Reading an interface around Tyr74

Look first at Tyr74 of the target. It sits on a helix, a broad aromatic ring with a polar hydroxyl, and in the starting design several binder residues crowd against it: Leu23, Ala26 and Leu30 from the binder's first helix, and Phe41 from a loop. What would you put against such a ring? Keep its neighbors in mind as you answer. The target's Ala67, Leu70, Ala71 and Ile73 are greasy, Arg77 carries a positive charge, strand residues Val55 to Leu57 offer a backbone to pair with, and Asp100 waits in a loop with a negative charge.

The target is a DUF3768 domain-containing protein from Alphaproteobacteria, and the binder is a minibinder of 64 residues. The structures are computed models, and whether a change helps or hurts binding is likewise a computed prediction that no experiment has checked.

The target's sequence: MSGLWELEHVFDAAHCHQCQGTTKLDWVPSQALQNRRVRALNDRFRTKGLGNGTVTLTQGVQEAGQAFILATIYAVRTFSDFSEDNDPWGEHDFGAVEIDGQKVFWKLDYYDPSLEQGSENPANDALTHRVLTIMLASEY

The starting design, the first to hold the place of best design so far: MIKFPKKSKPASTINYKQLDKFLTHAEKYLKKTGKINKSSFNTKTIKKIIKEMEKEGIYLKFLQ

In silico complex, binder last:
Amino acid sequence: MSGLWELEHVFDAAHCHQCQGTTKLDWVPSQALQNRRVRALNDRFRTKGLGNGTVTLTQGVQEAGQAFILATIYAVRTFSDFSEDNDPWGEHDFGAVEIDGQKVFWKLDYYDPSLEQGSENPANDALTHRVLTIMLASEY
Amino acid sequence: MIKFPKKSKPASTINYKQLDKFLTHAEKYLKKTGKINKSSFNTKTIKKIIKEMEKEGIYLKFLQ
């Protein structure tokens, strides 16, 4: 039993809702597996700065000064207050923090490596450039 | 507000080496003062951490 559970990473046609009704199998992961893979890459980039991506600060965040920027980045990197209410898909791609009474939003968006269009597969870091945007709530 | 053009420049250049130094000192400071709670993290605390780093000869060039 134990060794066969790694097969969820090879083929998951039984969970592929988009594959139903076709005469050719298109190998795709289940939505749950896709979400878990995206979450892991999102968390790695957000909390460790690893992977393909850019951190972007909006004008309001930049104008608040160095201490505010550092407080905000630290708060975003250490954010863990995800729930079914605020993160129903489990991707860890959005959150809110508060610095000096200022509410700040952060979000991840997924682009192709050339930043010309959306990523073809956000679960594949080689095909994805992540943009973590940090903004004041008033800018959202 | 933020557009993602073909050559989008990050709004800031993040020096990860400097950021790692800051995060390390921030963790030490929060453990030493007993302020591990994220809700107590504010610009006043950040300024104290920066001052402690400067006392150790570490000067951040973050976002310059």

Begin with Leu23, on the binder's first helix, which rests on the target's Tyr74 and Arg77. Does the Leu23Phe variant retain less affinity for the target than the starting design? No, it is predicted to hold more, and it becomes the best design so far. Phe23 keeps both contacts and adds Ile73. A likely reason is size: the larger aromatic side chain covers more of this mostly greasy patch. The substitution was made alone, so the gain is its own.

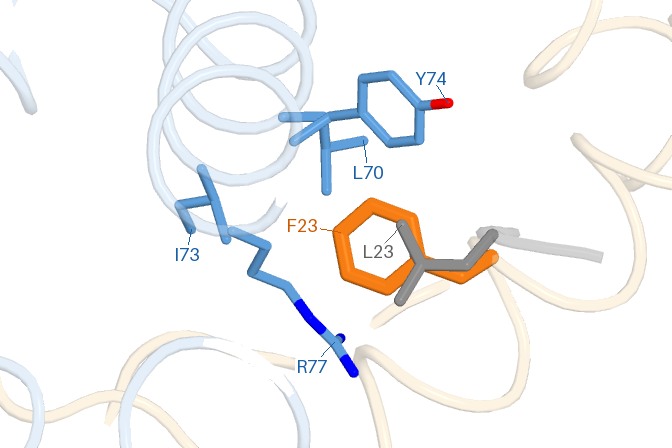
Close-up of Leu23Phe with target residues Leu70, Ile73, Tyr74 and Arg77; the old side chain is gray, the new one orange and the target's residues blue. Dashes in these pictures mark polar contacts in a single prediction; only those that persist from model to model count as bonds in the text.

Now the second helix. Thr43 lies against the target's Ala67, Phe68 and Asp100 and hydrogen-bonds to Asp100, while Ile50 sits on Gln66 and Leu70. How would Thr43Val + Ile50Phe change the interaction with the target? It would weaken it, by prediction, so neither substitution is kept. Val43 touches the same residues but loses the hydrogen bond, and Phe50 gains Ala67. Valine has no hydroxyl to offer Asp100, which may be the cost, though the pair was tested together.

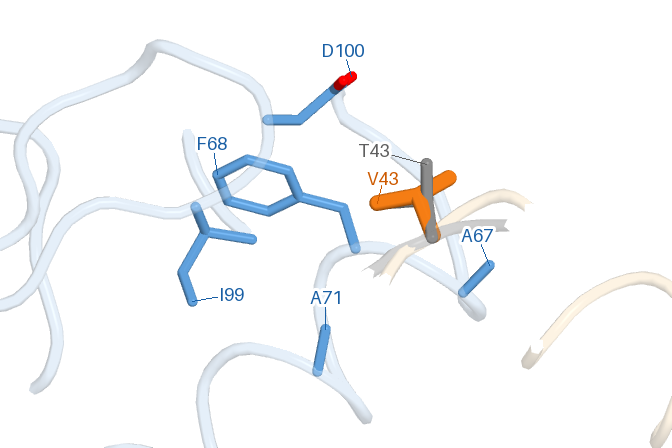
Close-up of Thr43Val with target residues Ala67, Phe68, Ala71, Ile99 and Asp100.

Turn to the binder's strand. Ser12 pairs backbone to backbone with the target's Leu57 and hydrogen-bonds to Gln62; Asn15, in the loop that follows, has no steady contact. Determine whether the Ser12Ala + Asn15Glu variant retains, exceeds, or falls short of the binding of the best design so far. It is predicted to exceed it, and both substitutions are carried forward. Ala12 keeps the Leu57 pairing, gives up Gln62 and gains a backbone hydrogen bond to Thr56. Glu15 still touches nothing steadily. Next door, Ala11 now pairs with Leu57 and meets Gln59. Firmer strand pairing may explain the gain, but the two substitutions cannot be separated.

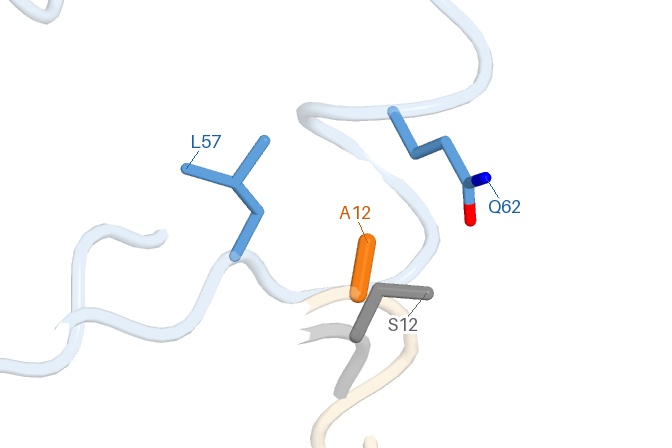
Close-up of Ser12Ala with target residues Leu57 and Gln62.

Back to Tyr74, where Ala26 and Phe41 both rest. Does the Ala26Ser + Phe41Ile variant retain less affinity for the target than the best design so far? No, the prediction is that it holds more, and both substitutions stay. Ser26 still lies on Tyr74, and Ile41 reaches Ala71 as well. Elsewhere, the binder's Tyr16 gains Phe45 and a hydrogen bond to Arg77, while Ile14 gives up Val55 and Ile73. Ile41's added greasy contact may help, but credit belongs to the pair.

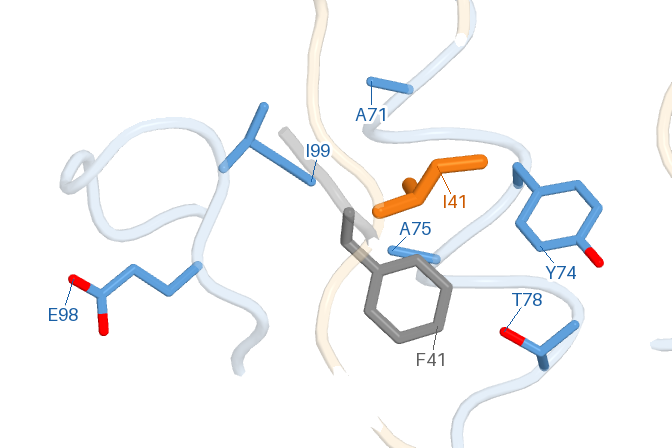
Close-up of Phe41Ile with target residues Ala71, Tyr74, Ala75, Thr78, Glu98 and Ile99.

What of Lys9, in the loop just before the strand? Its backbone pairs with that of the target's Gln59, while Leu30, far along the first helix, leans on Tyr74. How would Lys9Thr + Leu30Met change the interaction with the target? It would weaken it, according to the model, and the best design so far stands. Met30 still meets Tyr74, but Thr9 has no steady contact. The binder also shifts on the target, and Ala11 loses its pairing with Leu57. The loosened strand edge is a plausible reason, though which substitution loosened it is unclear.

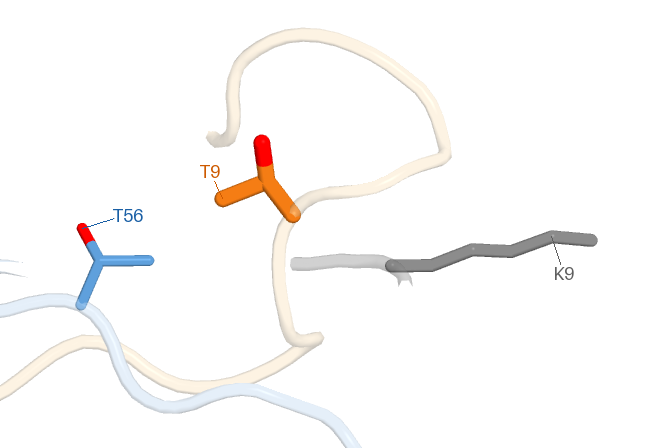
Close-up of Lys9Thr with target residue Thr56.

Suppose Lys9 becomes aromatic instead, and Asp20, a first-helix residue with no steady contact, loses its charge. Determine whether the Lys9Tyr + Asp20Gln variant retains, exceeds, or falls short of the binding of the best design so far. It is expected to fall short, and it is set aside. Tyr9 loses the backbone pairing with Gln59, just as Thr9 did, and Gln20 only grazes Arg77. The binder shifts again, and Ala11 again lets go of Leu57. The lost pairing is once more the likeliest reason, with the same doubt about a joint change.

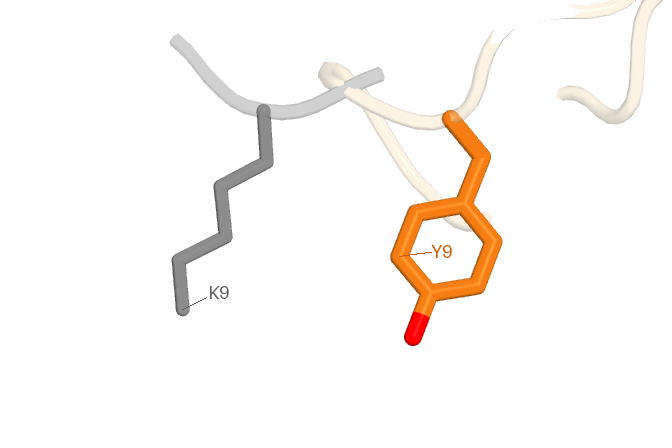
Close-up of Lys9Tyr, with the old binder laid onto the new pose; no target residue is close enough to be drawn.

If Tyr74 likes company, why not offer a very large ring? Ser26 is the small residue resting on it now. Does the Ser26Trp variant retain less affinity for the target than the best design so far? Yes, it is predicted to retain far less, and Ser26 remains. Trp26 does touch Tyr74, yet the whole binder moves. Phe22 loses its own contact with Tyr74, and Tyr16 loses its hydrogen bond to Arg77. Tryptophan is much bulkier than serine, so it probably crowds this spot. It was the only substitution, so the predicted loss is its own.

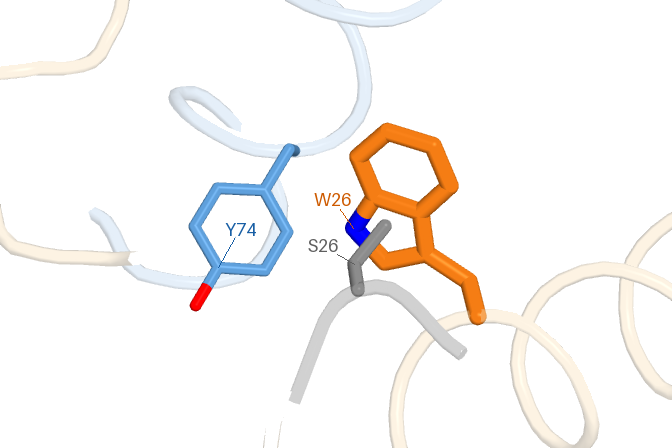
Close-up of Ser26Trp with target residue Tyr74.

Consider Phe22, whose ring lies on the target's Leu70 and Tyr74, together with Asn37, a loop residue without steady contact. How would Phe22Met + Asn37Thr change the interaction with the target? It would weaken it greatly, the prediction says, so Phe22 and Asn37 return. Met22 keeps Leu70 but loses Tyr74, and Thr37 still touches nothing. New salt bridges appear, from Asp20 to Arg77 and from Lys38 to Asp81, without rescuing the variant. Losing an aromatic ring beside Tyr74 is the likely cost, though Asn37Thr was present too.

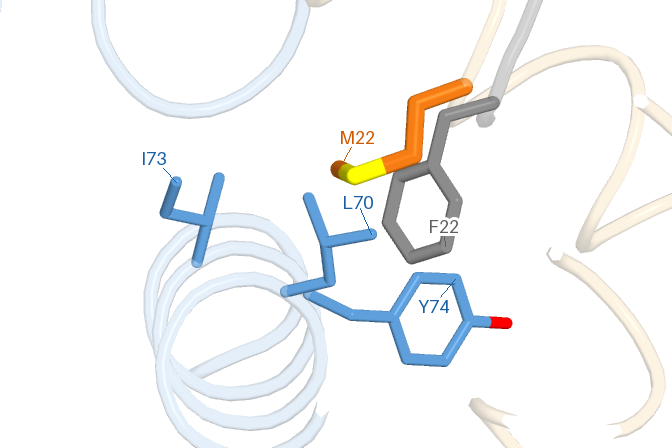
Close-up of Phe22Met with target residues Leu70, Ile73 and Tyr74.

Pro10, next to Lys9, merely brushes Thr56 and Leu57 of the target, and Asp20 has no steady partner. Determine whether the Pro10Lys + Asp20Gln variant retains, exceeds, or falls short of the binding of the best design so far. It falls short in the prediction and is not carried forward. Lys10 actually gains, resting on Gln59 and making a backbone hydrogen bond to Gln62, and Gln20 grazes Lys48. But Ala11 loses both its Leu57 pairing and its contact with Gln59. New contacts at position 10 may come at the expense of the neighboring strand.

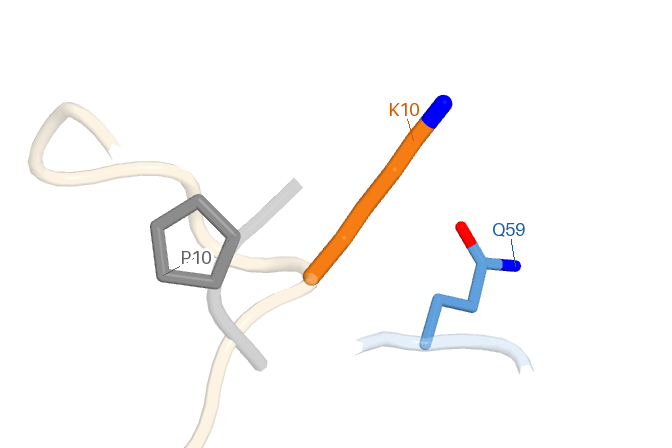
Close-up of Pro10Lys, with the old binder laid onto the new pose and target residue Gln59 drawn.

At the chain's start, Met1 lightly touches the target's Tyr111 and Gln117; Phe22 holds Leu70 and Tyr74 as before. Does the Met1Ala + Phe22Ile variant retain less affinity for the target than the best design so far? Yes, far less by prediction, and both residues revert. Ala1 gains backbone hydrogen bonds to Tyr111 and Glu116, but Ile22 keeps only Leu70. Isoleucine is greasy but not aromatic, which may matter beside Tyr74. The companion substitution leaves some doubt.

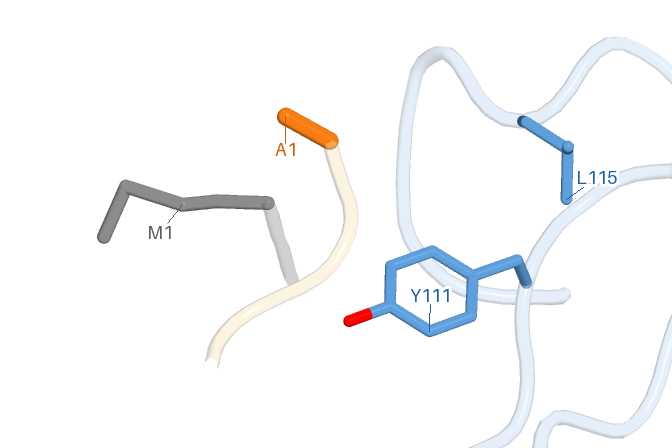
Close-up of Met1Ala with target residues Tyr111 and Leu115.

How tight is the space around Ala11? It pairs with Leu57's backbone and lies on Gln59 and Gln62, while Phe22 covers Leu70 and Tyr74. How would Ala11Arg + Phe22Leu change the interaction with the target? It would weaken it, and the predicted drop is large, so the best design so far is unchanged. Arg11 rests on Thr56 and Leu57 but loses the pairing, Leu22 loses Tyr74, and the binder shifts. A long charged side chain probably fits poorly where alanine sat, yet either substitution could carry the loss.

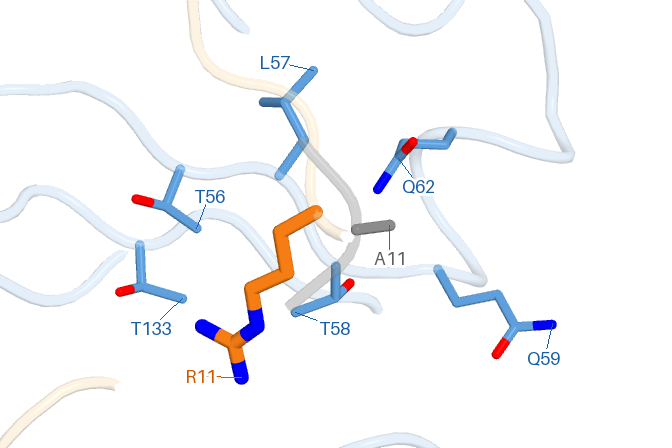
Close-up of Ala11Arg with target residues Thr56, Leu57, Thr58, Gln59, Gln62 and Thr133.

Try something gentler at Ala11, with its Leu57 pairing and its glutamine neighbors, and something more polar at Phe22, on Leu70 and Tyr74. Determine whether the Ala11Val + Phe22His variant retains, exceeds, or falls short of the binding of the best design so far. It is predicted to fall far short, and it is dropped. Val11 preserves every contact Ala11 had. His22 keeps Leu70 but not Tyr74. That points suspicion at histidine, a more polar ring in a greasy place, without proving it.

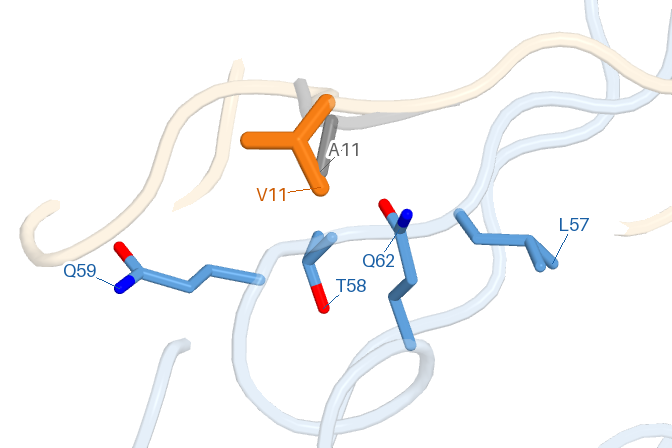
Close-up of Ala11Val with target residues Leu57, Thr58, Gln59 and Gln62.

Tyr16, near the start of the first helix, is busy: it lies on the target's Phe45, Arg46, Gly49 and Val55, and its side chain hydrogen-bonds to Arg77 and to Arg46's backbone. Phe23 covers Ile73, Tyr74 and Arg77. Does the Tyr16Arg + Phe23Val variant retain less affinity for the target than the best design so far? Yes, the model expects far less, and both aromatics are restored. Arg16 hydrogen-bonds to the backbones of Gly49, Gly51 and Gly53, but its packing is gone, and Val23 loses Ile73. The binder shifts too. Giving up two aromatic side chains may outweigh the new polar contacts.

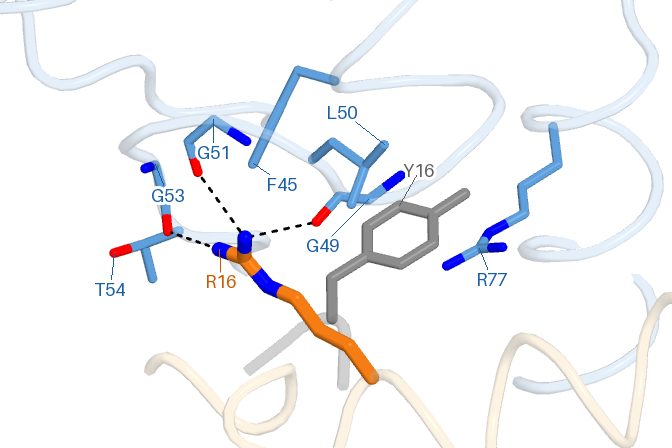
Close-up of Tyr16Arg with target residues Phe45, Gly49, Leu50, Gly51, Gly53, Thr54 and Arg77.

What if both positions stay aromatic and only hydroxyls move? Tyr16 makes the contacts just described, and Phe22 lies on Leu70 and Tyr74. How would Tyr16Phe + Phe22Tyr change the interaction with the target? It would weaken it, by prediction, and neither is kept. Phe16 still meets Phe45, Gly49 and Val55 but loses both hydrogen bonds, having no hydroxyl. Tyr22 keeps its packing and adds a hydrogen bond to Leu70's backbone. The loss at position 16 is the more visible one, though the pair was not split.

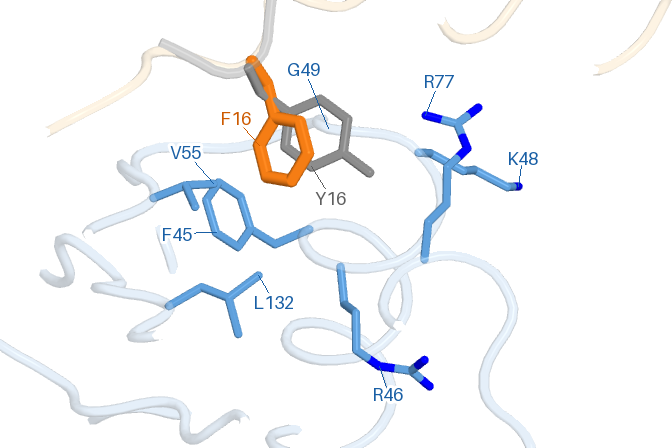
Close-up of Tyr16Phe with target residues Phe45, Arg46, Lys48, Gly49, Val55, Arg77 and Leu132.

Out at the edge, Ile2 rests on the target's Tyr111. Determine whether the Ile2Phe variant retains, exceeds, or falls short of the binding of the best design so far. It is predicted to retain it, with about the same standing, so the best design so far stays as it was. Phe2 swaps Tyr111 for Tyr140. One greasy contact replaces another, which may be why little changes.

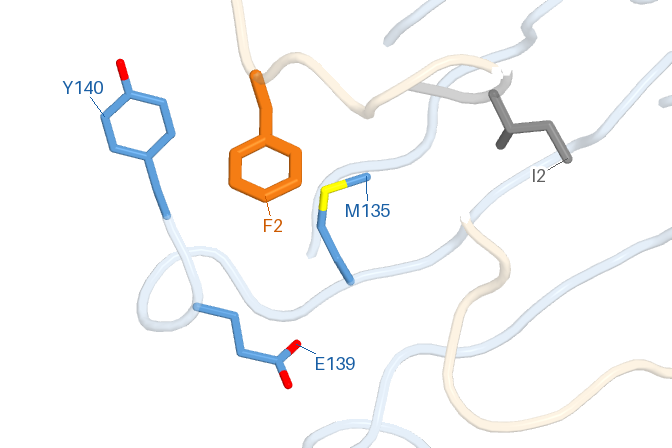
Close-up of Ile2Phe, with the old binder laid onto the new pose and target residues Met135, Glu139 and Tyr140 drawn.

Return to Phe22, on Leu70 and Tyr74, and to Thr43, which touches Ala67, Phe68 and Asp100 and bonds to Asp100 through both backbone and side chain. Does the Phe22Tyr + Thr43Val variant retain less affinity for the target than the best design so far? Yes, far less in the prediction, and both revert. Tyr22 again gains its bond to Leu70's backbone. Val43 keeps the packing and the backbone bond but loses the side-chain one, and Tyr16 loses Arg77. The missing bond to Asp100 may contribute, but these contacts hardly account for so large a drop.

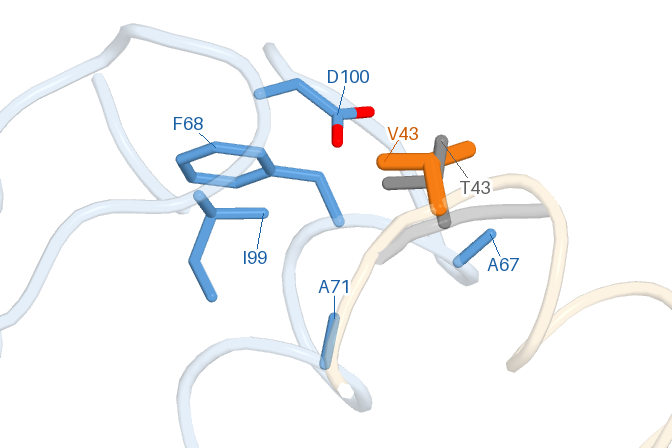
Close-up of Thr43Val with target residues Ala67, Phe68, Ala71, Ile99 and Asp100.

Finally for this tour of the rim, take Ile2, on Tyr111, and Leu30, on Tyr74. How would Ile2Pro + Leu30Ala change the interaction with the target? It likely wouldn't change it, on the model's estimate, and the best design so far is kept. Pro2 moves to Phe94, and Ala30 touches nothing steadily. Phe23 loses Tyr74, but Ile36 gains it. That replacement contact may offset part of what is lost.

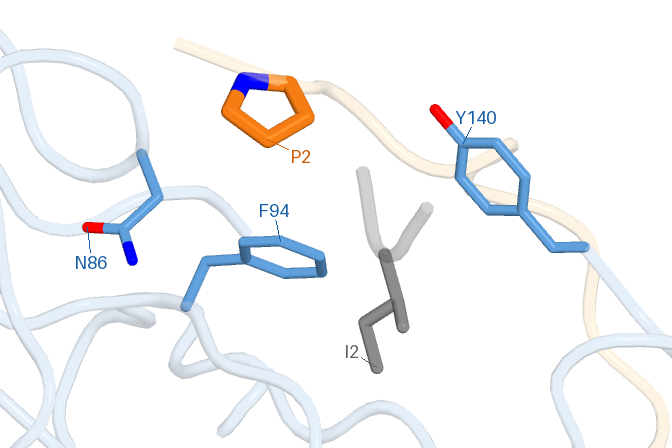
Close-up of Ile2Pro, with the old binder laid onto the new pose and target residues Asn86, Phe94 and Tyr140 drawn.

So which design stands at the end? It is the one carrying Leu23Phe, Ser12Ala + Asn15Glu and Ala26Ser + Phe41Ile, predicted to bind far better than the starting design, with a confidently modelled interface.

The overall best design: MIKFPKKSKPAATIEYKQLDKFFTHSEKYLKKTGKINKSSINTKTIKKIIKEMEKEGIYLKFLQ

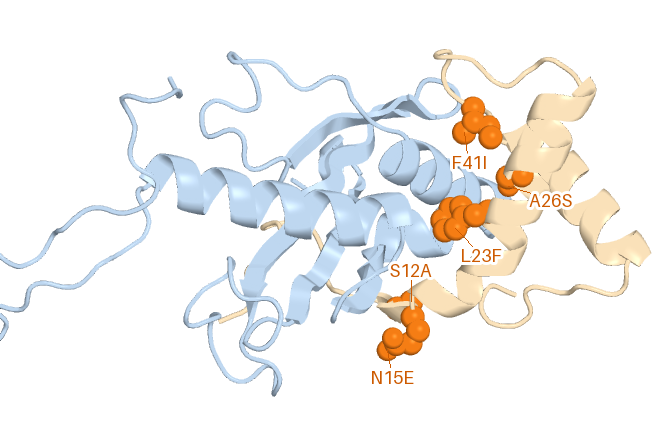
The whole final complex, with the target in pale blue, the binder in pale orange and the side chains that differ from the start shown as orange spheres.

What, then, does this target want from a binder? The predictions favor aromatic side chains from the first helix over Leu70, Ile73 and Tyr74. Phe23 has the clearest support, since it was tried alone. Phe22 comes next: methionine, isoleucine, leucine, histidine and tyrosine all fell short there, though always with a partner substitution. Close by, position 26 wants a small residue. Serine serves, and tryptophan alone was predicted to be very costly. Isoleucine suits position 41, on Ala71 and Tyr74, though it arrived together with Ser26.

Position 16 seems to want tyrosine, both ring and hydroxyl, for the ground between Phe45 and Arg77. Position 43 seems to want threonine, which can pack and also bond to Asp100. Both lessons rest on paired substitutions. Along the strand, the predictions favor keeping the backbone pairing of Lys9 with Gln59 and of Ala11 and Ala12 with Leu57. Small residues at 11 and 12 are compatible with that, and changes at 9 and 10 went along with its disruption.

Where is there freedom? Ile2 looks tolerant, and Leu30 may be, since alanine there, alongside Ile2Pro, cost little. What should be avoided is bulk at position 26, the loss of Phe22's ring, and trust in a new salt bridge or hydrogen bond to repay lost packing. Several variants gained such bonds and were still predicted to bind worse.